# Substitutions in a nanobody against a PqqD family peptide chaperone

The target was the HPr-rel-A system PqqD family peptide chaperone from Sphingomonadales.

Target sequence, possibly a single domain: MNGQSDRVAAAGEPVWHGPGAGRLRLEPLDTLTIAYDRTSGQTHLLAPPLPELLDLLAAGPATGAALVARMAEQFDLGDQDVPSLVAERLAELTAMGLVERR

Starting nanobody, numbered sequentially along the chain: QVQLQESGGGLVQPGGSLRLSCAASGFTFSDYEMYWVRQAPEKGLEWVSTIFYDGSTAFYKDSVKGRFTVSRDNAKNTLYLQMNSLKPEDAAQYYCARVADDPRKWIYRGQGTQVTVSS

Folding the sequences together gives this model.
Amino acid sequence: MNGQSDRVAAAGEPVWHGPGAGRLRLEPLDTLTIAYDRTSGQTHLLAPPLPELLDLLAAGPATGAALVARMAEQFDLGDQDVPSLVAERLAELTAMGLVERR
Amino acid sequence: QVQLQESGGGLVQPGGSLRLSCAASGFTFSDYEMYWVRQAPEKGLEWVSTIFYDGSTAFYKDSVKGRFTVSRDNAKNTLYLQMNSLKPEDAAQYYCARVADDPRKWIYRGQGTQVTVSS
Repeated sequence: MNGQSDRVAAAGEPVWHGPGAGRLRLEPLDTLTIAYDRTSGQTHLLAPPLPELLDLLAAGPATGAALVARMAEQFDLGDQDVPSLVAERLAELTAMGLVERR
Repeated sequence: QVQLQESGGGLVQPGGSLRLSCAASGFTFSDYEMYWVRQAPEKGLEWVSTIFYDGSTAFYKDSVKGRFTVSRDNAKNTLYLQMNSLKPEDAAQYYCARVADDPRKWIYRGQGTQVTVSS
């Protein structure tokens, strides 16, 4: 109970992990973000809300449902279907090698 | 030197179609993710689409998904954007882009091609 932070993901629900601290160098480019990945040596162009998702995962691993809740709560996404948006953006980050599902 | 040259823009009515091309030279085209970005007057740069090295994996800004298709022909060093069902909000200068290897530069892009949608 005390002295251990319980990570309570539903059984079988994937938990997303972002890059470790210091792995990415982020530079603004107008409304976009340039991300240099020190591990792969690759540079990516990140459109909103990709930087926001990475920021949420920097605070710790999260389920897709938790990311949806936090994105909808903390950012103005308009009338978008937030679950579908988050799923698509996580797939994009996965293709870049910047997040993984465990 | 990295060179990118966009073409294929023009004036169309709402609902119309355009196909943009981007000729690339000065680098090994197949080694790079490529991007389409756009900029309307007095607005910031807006991402439109990303296509990965082999051309089979692509991602789109939500508002263009289903209407725009990015593709590449690595043998011809050419990037394409097929734009269907064009809307007035799609009017912008369109640029193809590649991220820079140099951390002091951010992207390479061409001069752009203008897309105008008028009712």

All structures and binding effects described here were predicted computationally, and none is an experimental finding.

## F52S and F59I

Two phenylalanines in the binder's CDR2 were replaced: F52, which lay against target helix residues A95 and M96, and F59, which covered target A91, E92 and A95. The predicted effect was strongly unfavorable for binding, and the starting design remained the baseline. The mutant could not be placed reliably, perhaps because the helix had lost both aromatic partners.

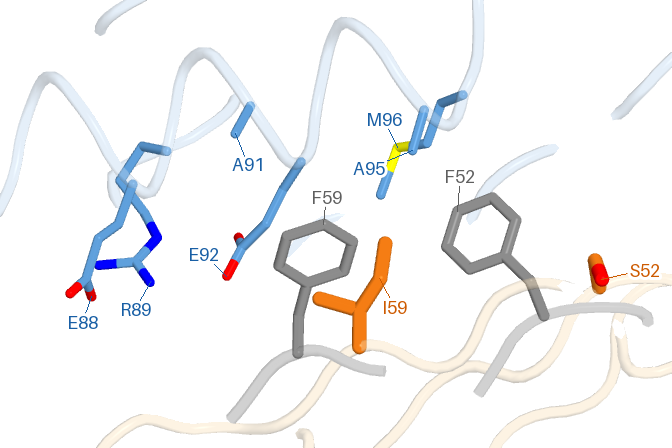
F52S and F59I near target A91, E92, A95 and M96, with old side chains gray, new ones orange and target residues blue. These views use one predicted model apiece and draw its polar contacts as dashes; only those that persist from model to model count as bonds in the text.

## F59Y and V99F

F59Y added a hydroxyl to the ring over target A91, E92 and A95, while V99F enlarged a CDR3 residue resting on target strand residues T43, H44 and L45. With these substitutions, the nanobody was expected to bind far worse. No dependable complex emerged, although either larger side chain may have crowded the interface.

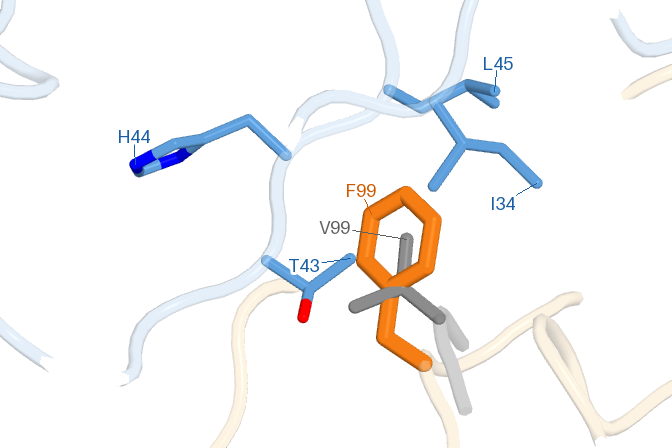
V99F beside target I34, T43, H44 and L45.

## V99N and P103M

In CDR3, V99 had contacted target T43, H44 and L45, and P103 had met target R25. Substituting asparagine and methionine seemed to help predicted binding, and this mutant became the baseline. N99 hydrogen-bonded to the target's T43 backbone and M103 reached target Y36 as well as R25, although binder Y53 lost its hydrogen bond to target Q42. Satisfying a polar backbone group and extending the packing could each have contributed.

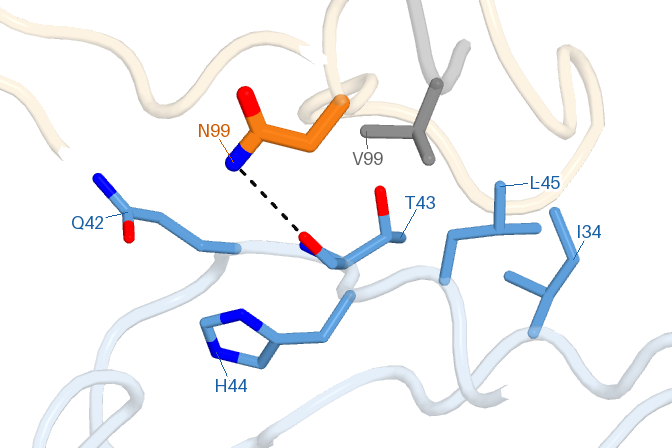
V99N beside target Q42, T43, H44 and L45.

## T50L and D101I

Hydrophobic residues replaced T50 in CDR2, which grazed target E92, and D101 in CDR3, which skirted target Y36, G41 and Q42. The computed effect on binding was highly unfavorable. The binding mode became uncertain, possibly because nonpolar bulk suited these partly polar surroundings poorly.

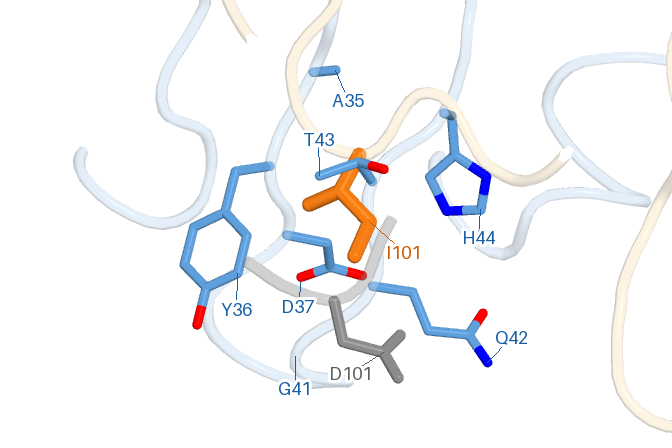
D101I laid onto the earlier design's pose, near target Y36, G41 and Q42.

## E33K and A100T

E33 in CDR1 had hydrogen-bonded to target H44, and A100 in CDR3 had bonded through its backbone to target T43. With lysine and threonine there, the nanobody was predicted to bind better, and both were carried forward. K33 retained the bond to target H44, and T100 kept a backbone bond to target T43, though not the backbone-to-backbone one. These contacts did not explain the gain.

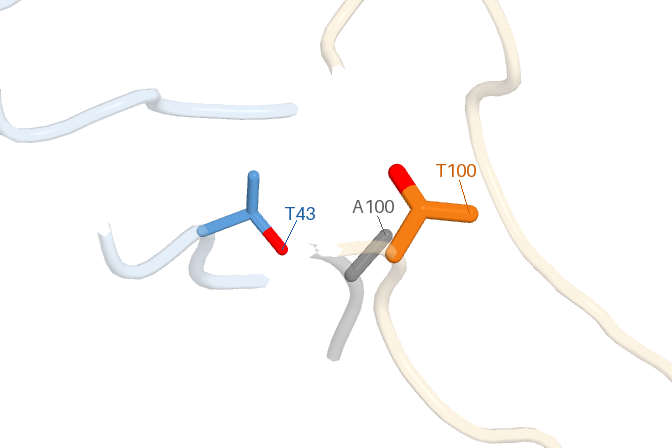
A100T beside target T43.

## K33N and M103P

K33N shortened the binder's hydrogen-bonding partner for target H44, and M103P restored proline where methionine had touched target Y36. The pair appeared to hurt modelled binding severely and left no reliable placement. Since the starting design had accommodated proline, asparagine's short reach was the more plausible cause.

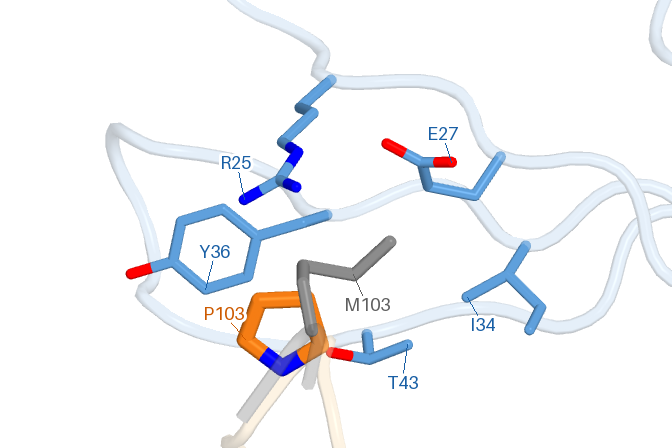
M103P among target R25, E27, I34 and Y36.

## Y35V and F52V

Valine replaced Y35 in CDR1, which leaned on target L45 and hydrogen-bonded to its backbone, and F52 in CDR2, which met target A95 and M96. The predicted effect was strongly unfavorable. The complex was poorly defined, but valine offers neither a hydroxyl nor a ring's reach, so both sites probably suffered.

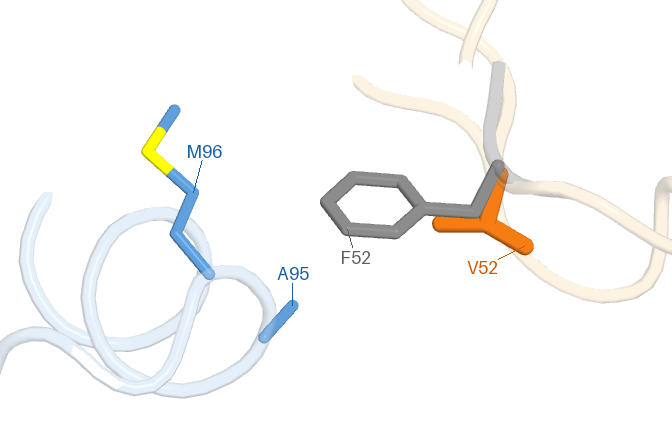
F52V laid onto the earlier design's pose, beside target A95 and M96.

## Y53G and N99Q

Y53G removed a CDR2 ring with no persistent target contact in the baseline, and N99Q lengthened the amide bonded to the target's T43 backbone. The mutant was expected to bind about equally well and was not adopted. Q99 rested against target T43 without the hydrogen bond, while binder K33 gained packing against target H44, which may have compensated.

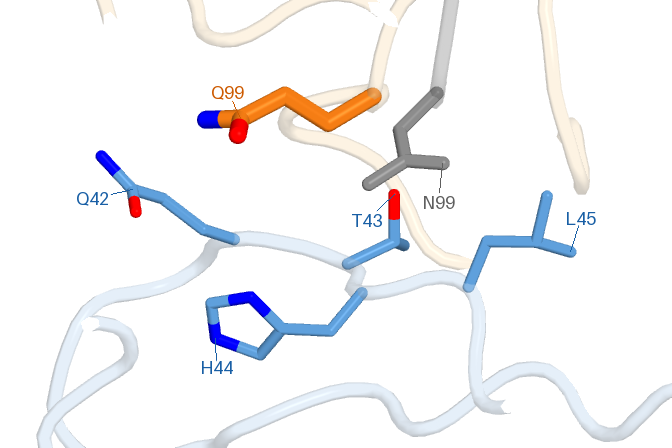
N99Q beside target Q42, T43, H44 and L45.

## F59N and W106P

Binder F59 had covered target A91, E92 and A95, and W106 in CDR3 had lain against target L29 and I34. Asparagine and proline at these positions seemed to harm predicted binding greatly. No convincing arrangement was found; lost helix packing or a constrained CDR3 backbone could have been responsible.

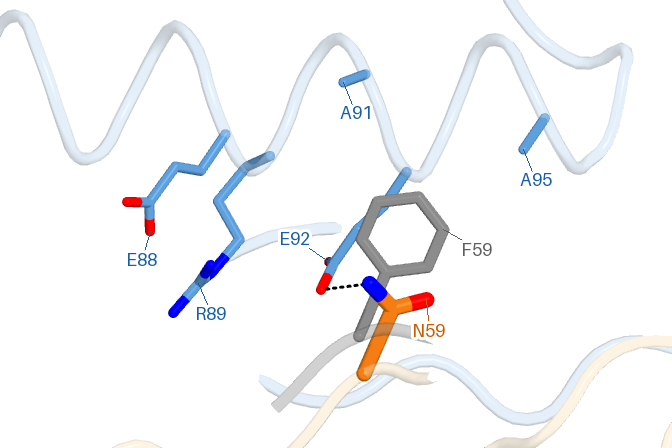
F59N facing target A91, E92 and A95.

## F59N and I107L

The same replacement of the ring over target A91, E92 and A95 was paired with I107L, at a CDR3 contact with target L29. The computed effect was very unfavorable, with no trustworthy pose. Because I107L preserved size and hydrophobicity, suspicion fell mainly on the small, polar asparagine.

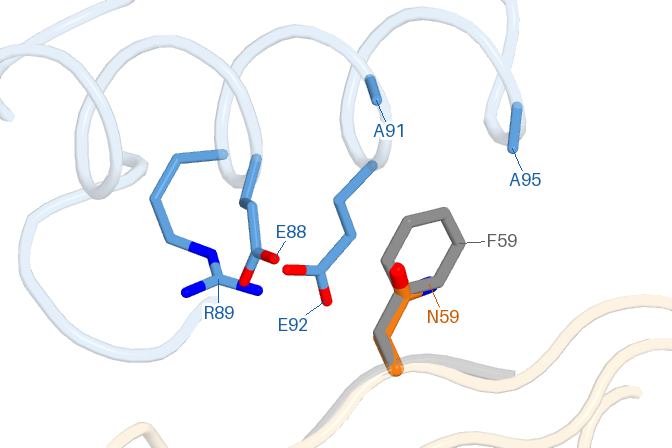
F59N laid onto the earlier design's pose, near target A91, E92 and A95.

## K33E and F52L

K33E returned glutamate to the position bonded to target H44, and F52L removed the ring against target A95 and M96. So altered, the nanobody was predicted to bind far worse. E33 kept the hydrogen bond, whereas L52 only brushed target A95. Lost helix packing was a likely cause, although the charge reversal may also have mattered.

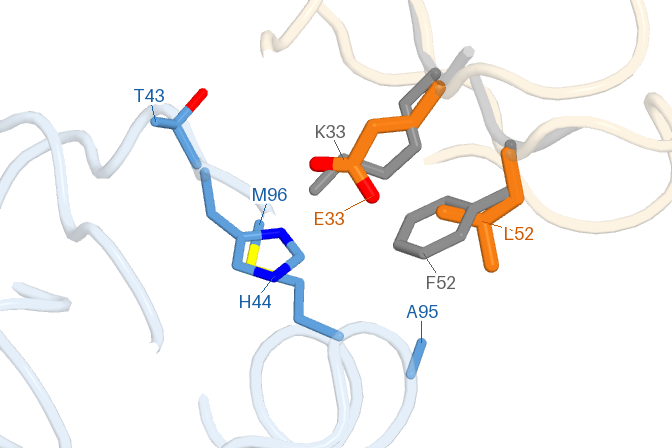
K33E and F52L with target T43, H44, A95 and M96.

## K33R and I107E

Arginine replaced the binder lysine bonded to target H44, and glutamate replaced the isoleucine against target L29. Together they appeared to hurt modelled binding badly, and the nanobody had no clear orientation. A carboxylate beside leucine was probably costly, and the bulkier arginine may have fitted poorly despite conserving the charge.

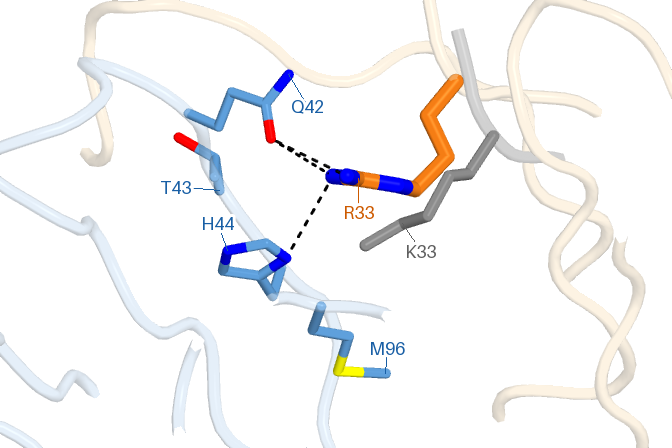
K33R near target Q42, T43, H44 and M96.

## F52V and F59I

Branched aliphatic residues replaced the two CDR2 rings that together spanned target A91, E92, A95 and M96. The predicted effect was highly unfavorable, and no dependable complex resulted. Hydrophobicity alone seemed insufficient, perhaps because alanines leave a shallow helix surface that broad rings cover better.

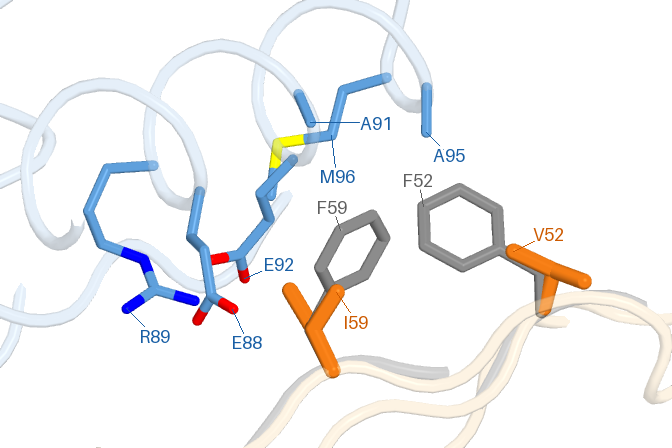
F52V and F59I laid onto the earlier design's pose, along target A91, E92, A95 and M96.

## M103P and W106G

In CDR3, M103 had touched target Y36, and W106 had covered target L29 and I34. With proline and glycine in their place, the nanobody was expected to bind better, and this mutant became the baseline.

P103 nestled against target E27, I34 and Y36, while G106 made only glancing contact with tryptophan's former partners. The backbone of binder Y60 gained a hydrogen bond to target R89, binder R104 packed against target R25 despite their like charges, and binder T100 lost its bond to target T43. Removing the bulky indole may have let the loop settle differently, though neither substitution was tested alone.

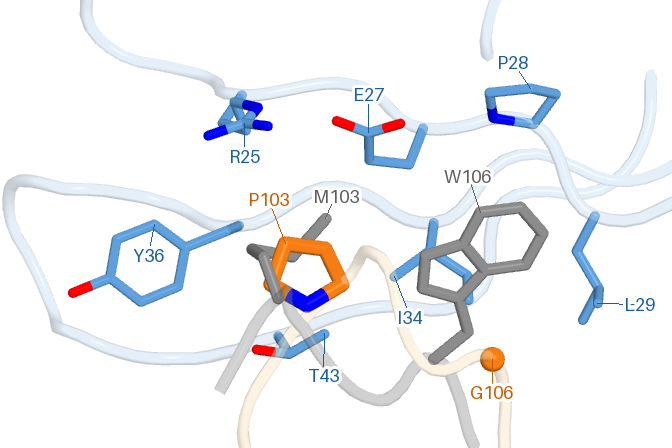
M103P and W106G among target R25, E27, L29, I34 and Y36.

## K33L and F59V

Aliphatic residues replaced binder K33, bonded to target H44, and F59, spread over target A91, E92 and A95. This seemed to weaken predicted binding sharply. L33 traded the hydrogen bond for contact with target M96, and V59 retained only target E92. Binder T100 regained its bond to target T43, but framework L45 and W47 lost packing against target L32 and E92, respectively, suggesting a wider disturbance.

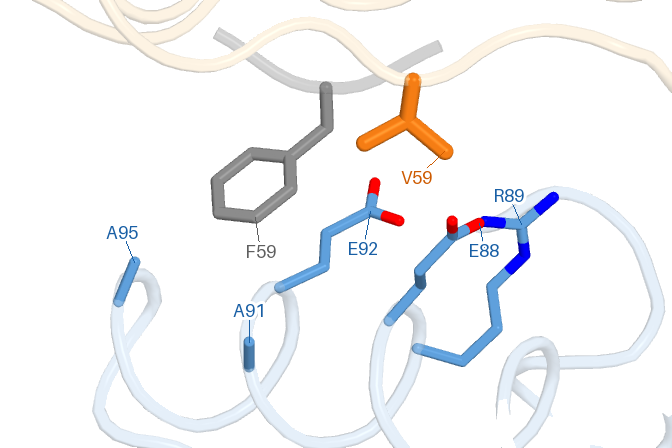
F59V facing target A91, E92 and A95.

## K33Q and F59H

The same binder positions, which had engaged target H44 and the helix at A91, E92 and A95, received polar residues. The computed effect was strongly unfavorable. Q33 scarcely reached target H44, and H59 packed only against target E92. Binder Y60 lost its bond to target R89, and binder D62 approached the similarly charged target E88. A smaller, polar ring apparently could not cover the alanines.

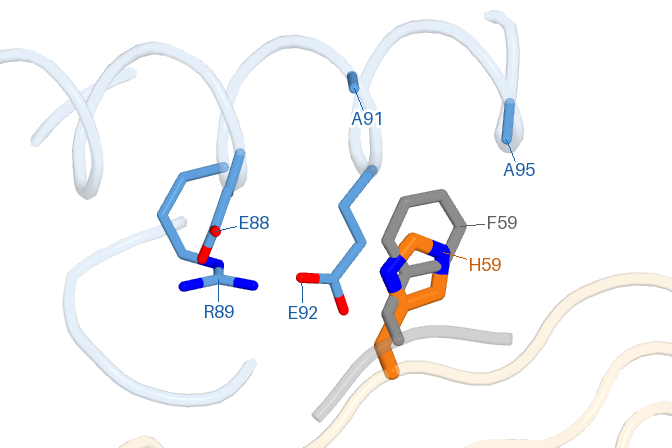
F59H near target E88, R89, A91, E92 and A95.

## F59L and G106T

F59L put leucine in place of the ring over target A91, E92 and A95, and G106T added a side chain where glycine hardly met target L29 and I34. With both, the nanobody was predicted to bind much worse and could not be positioned reliably. Reduced helix coverage or a less flexible CDR3 could have accounted for this.

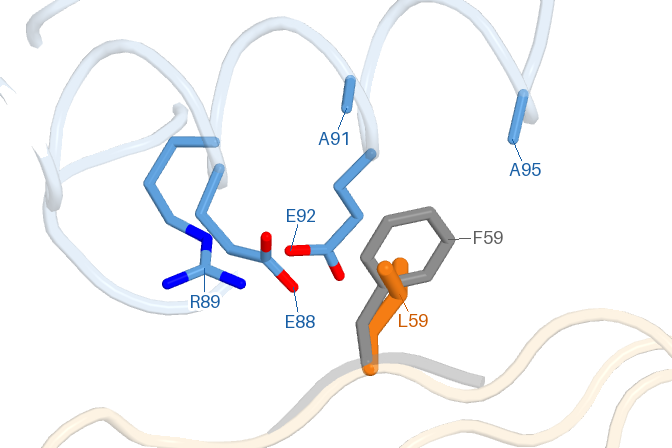
F59L laid onto the earlier design's pose, near target A91, E92 and A95.

## Y35T and P103N

Binder Y35 had provided packing and a hydrogen bond at target L45, and P103 had fitted against target E27, I34 and Y36. Small polar replacements appeared very damaging to modelled binding and gave no well-defined complex. Threonine was probably too short to reach the target backbone, while asparagine lacked proline's rigid, nonpolar ring.

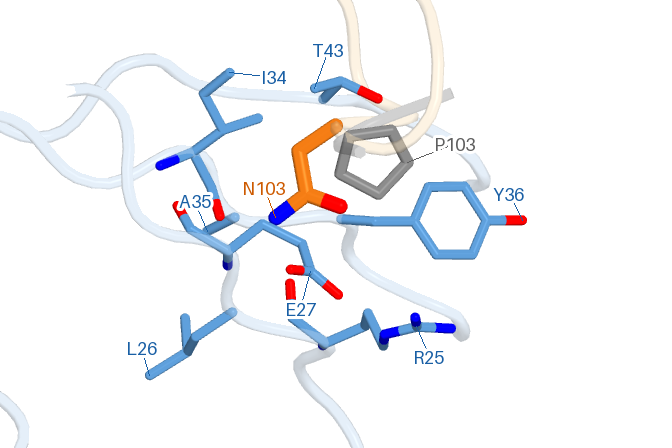
P103N laid onto the earlier design's pose, among target E27, I34 and Y36.

## P103I and I107L

Both CDR3 positions stayed nonpolar: P103 had contacted target E27, I34 and Y36, and I107 had contacted target L29. The predicted effect was roughly neutral for binding, and the baseline was retained. Those contacts persisted, with I103 adding target R25 and L107 adding target L45. However, binder N99 and R104 lost packing against target H44 and R25, respectively, which may have offset the additions.

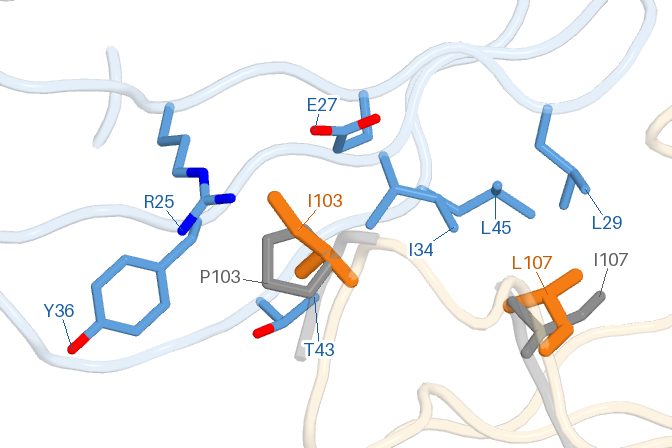
P103I and I107L with target R25, E27, L29, I34, Y36 and L45.

## The design carrying E33K, V99N, A100T and W106G

The best design overall was the mutant formed by M103P and W106G, in which position 103 had returned to its starting proline. Its interface was modelled with confidence, and it was predicted to bind far better than the starting nanobody.

Final sequence: QVQLQESGGGLVQPGGSLRLSCAASGFTFSDYKMYWVRQAPEKGLEWVSTIFYDGSTAFYKDSVKGRFTVSRDNAKNTLYLQMNSLKPEDAAQYYCARNTDDPRKGIYRGQGTQVTVSS

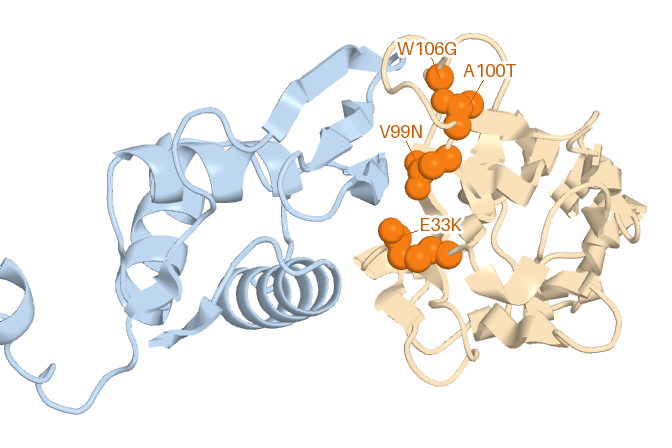
The final complex, with the target pale blue, the binder pale orange and side chains that differ from the start as orange spheres.

## What the predictions favored

Against the target helix, the predictions favored phenylalanine at binder positions 52 and 59. Along the target strand from T43 to L45, they favored hydrogen-bonding side chains: binder K33 for target H44, Y35 for the target's L45 backbone and N99 for its T43 backbone, with glutamine tolerated at 99. Near target L29, I34 and Y36, they favored proline or isoleucine at binder position 103, glycine at 106, and isoleucine or leucine at 107.

Framework residues that were never varied also carried the interface. Binder L45 engaged target L29 through L32, binder W47 contacted target L32, A47, R89 and E92, and binder K65 formed a salt bridge with target E88.

Because substitutions always came in pairs, preferences at single positions remained inferences. Within that limit, the predictions argued against replacing binder Y35, F52 or F59, exchanging K33, placing a bulky ring at 99 or an acid at 107, and making positions 50 and 101 hydrophobic together.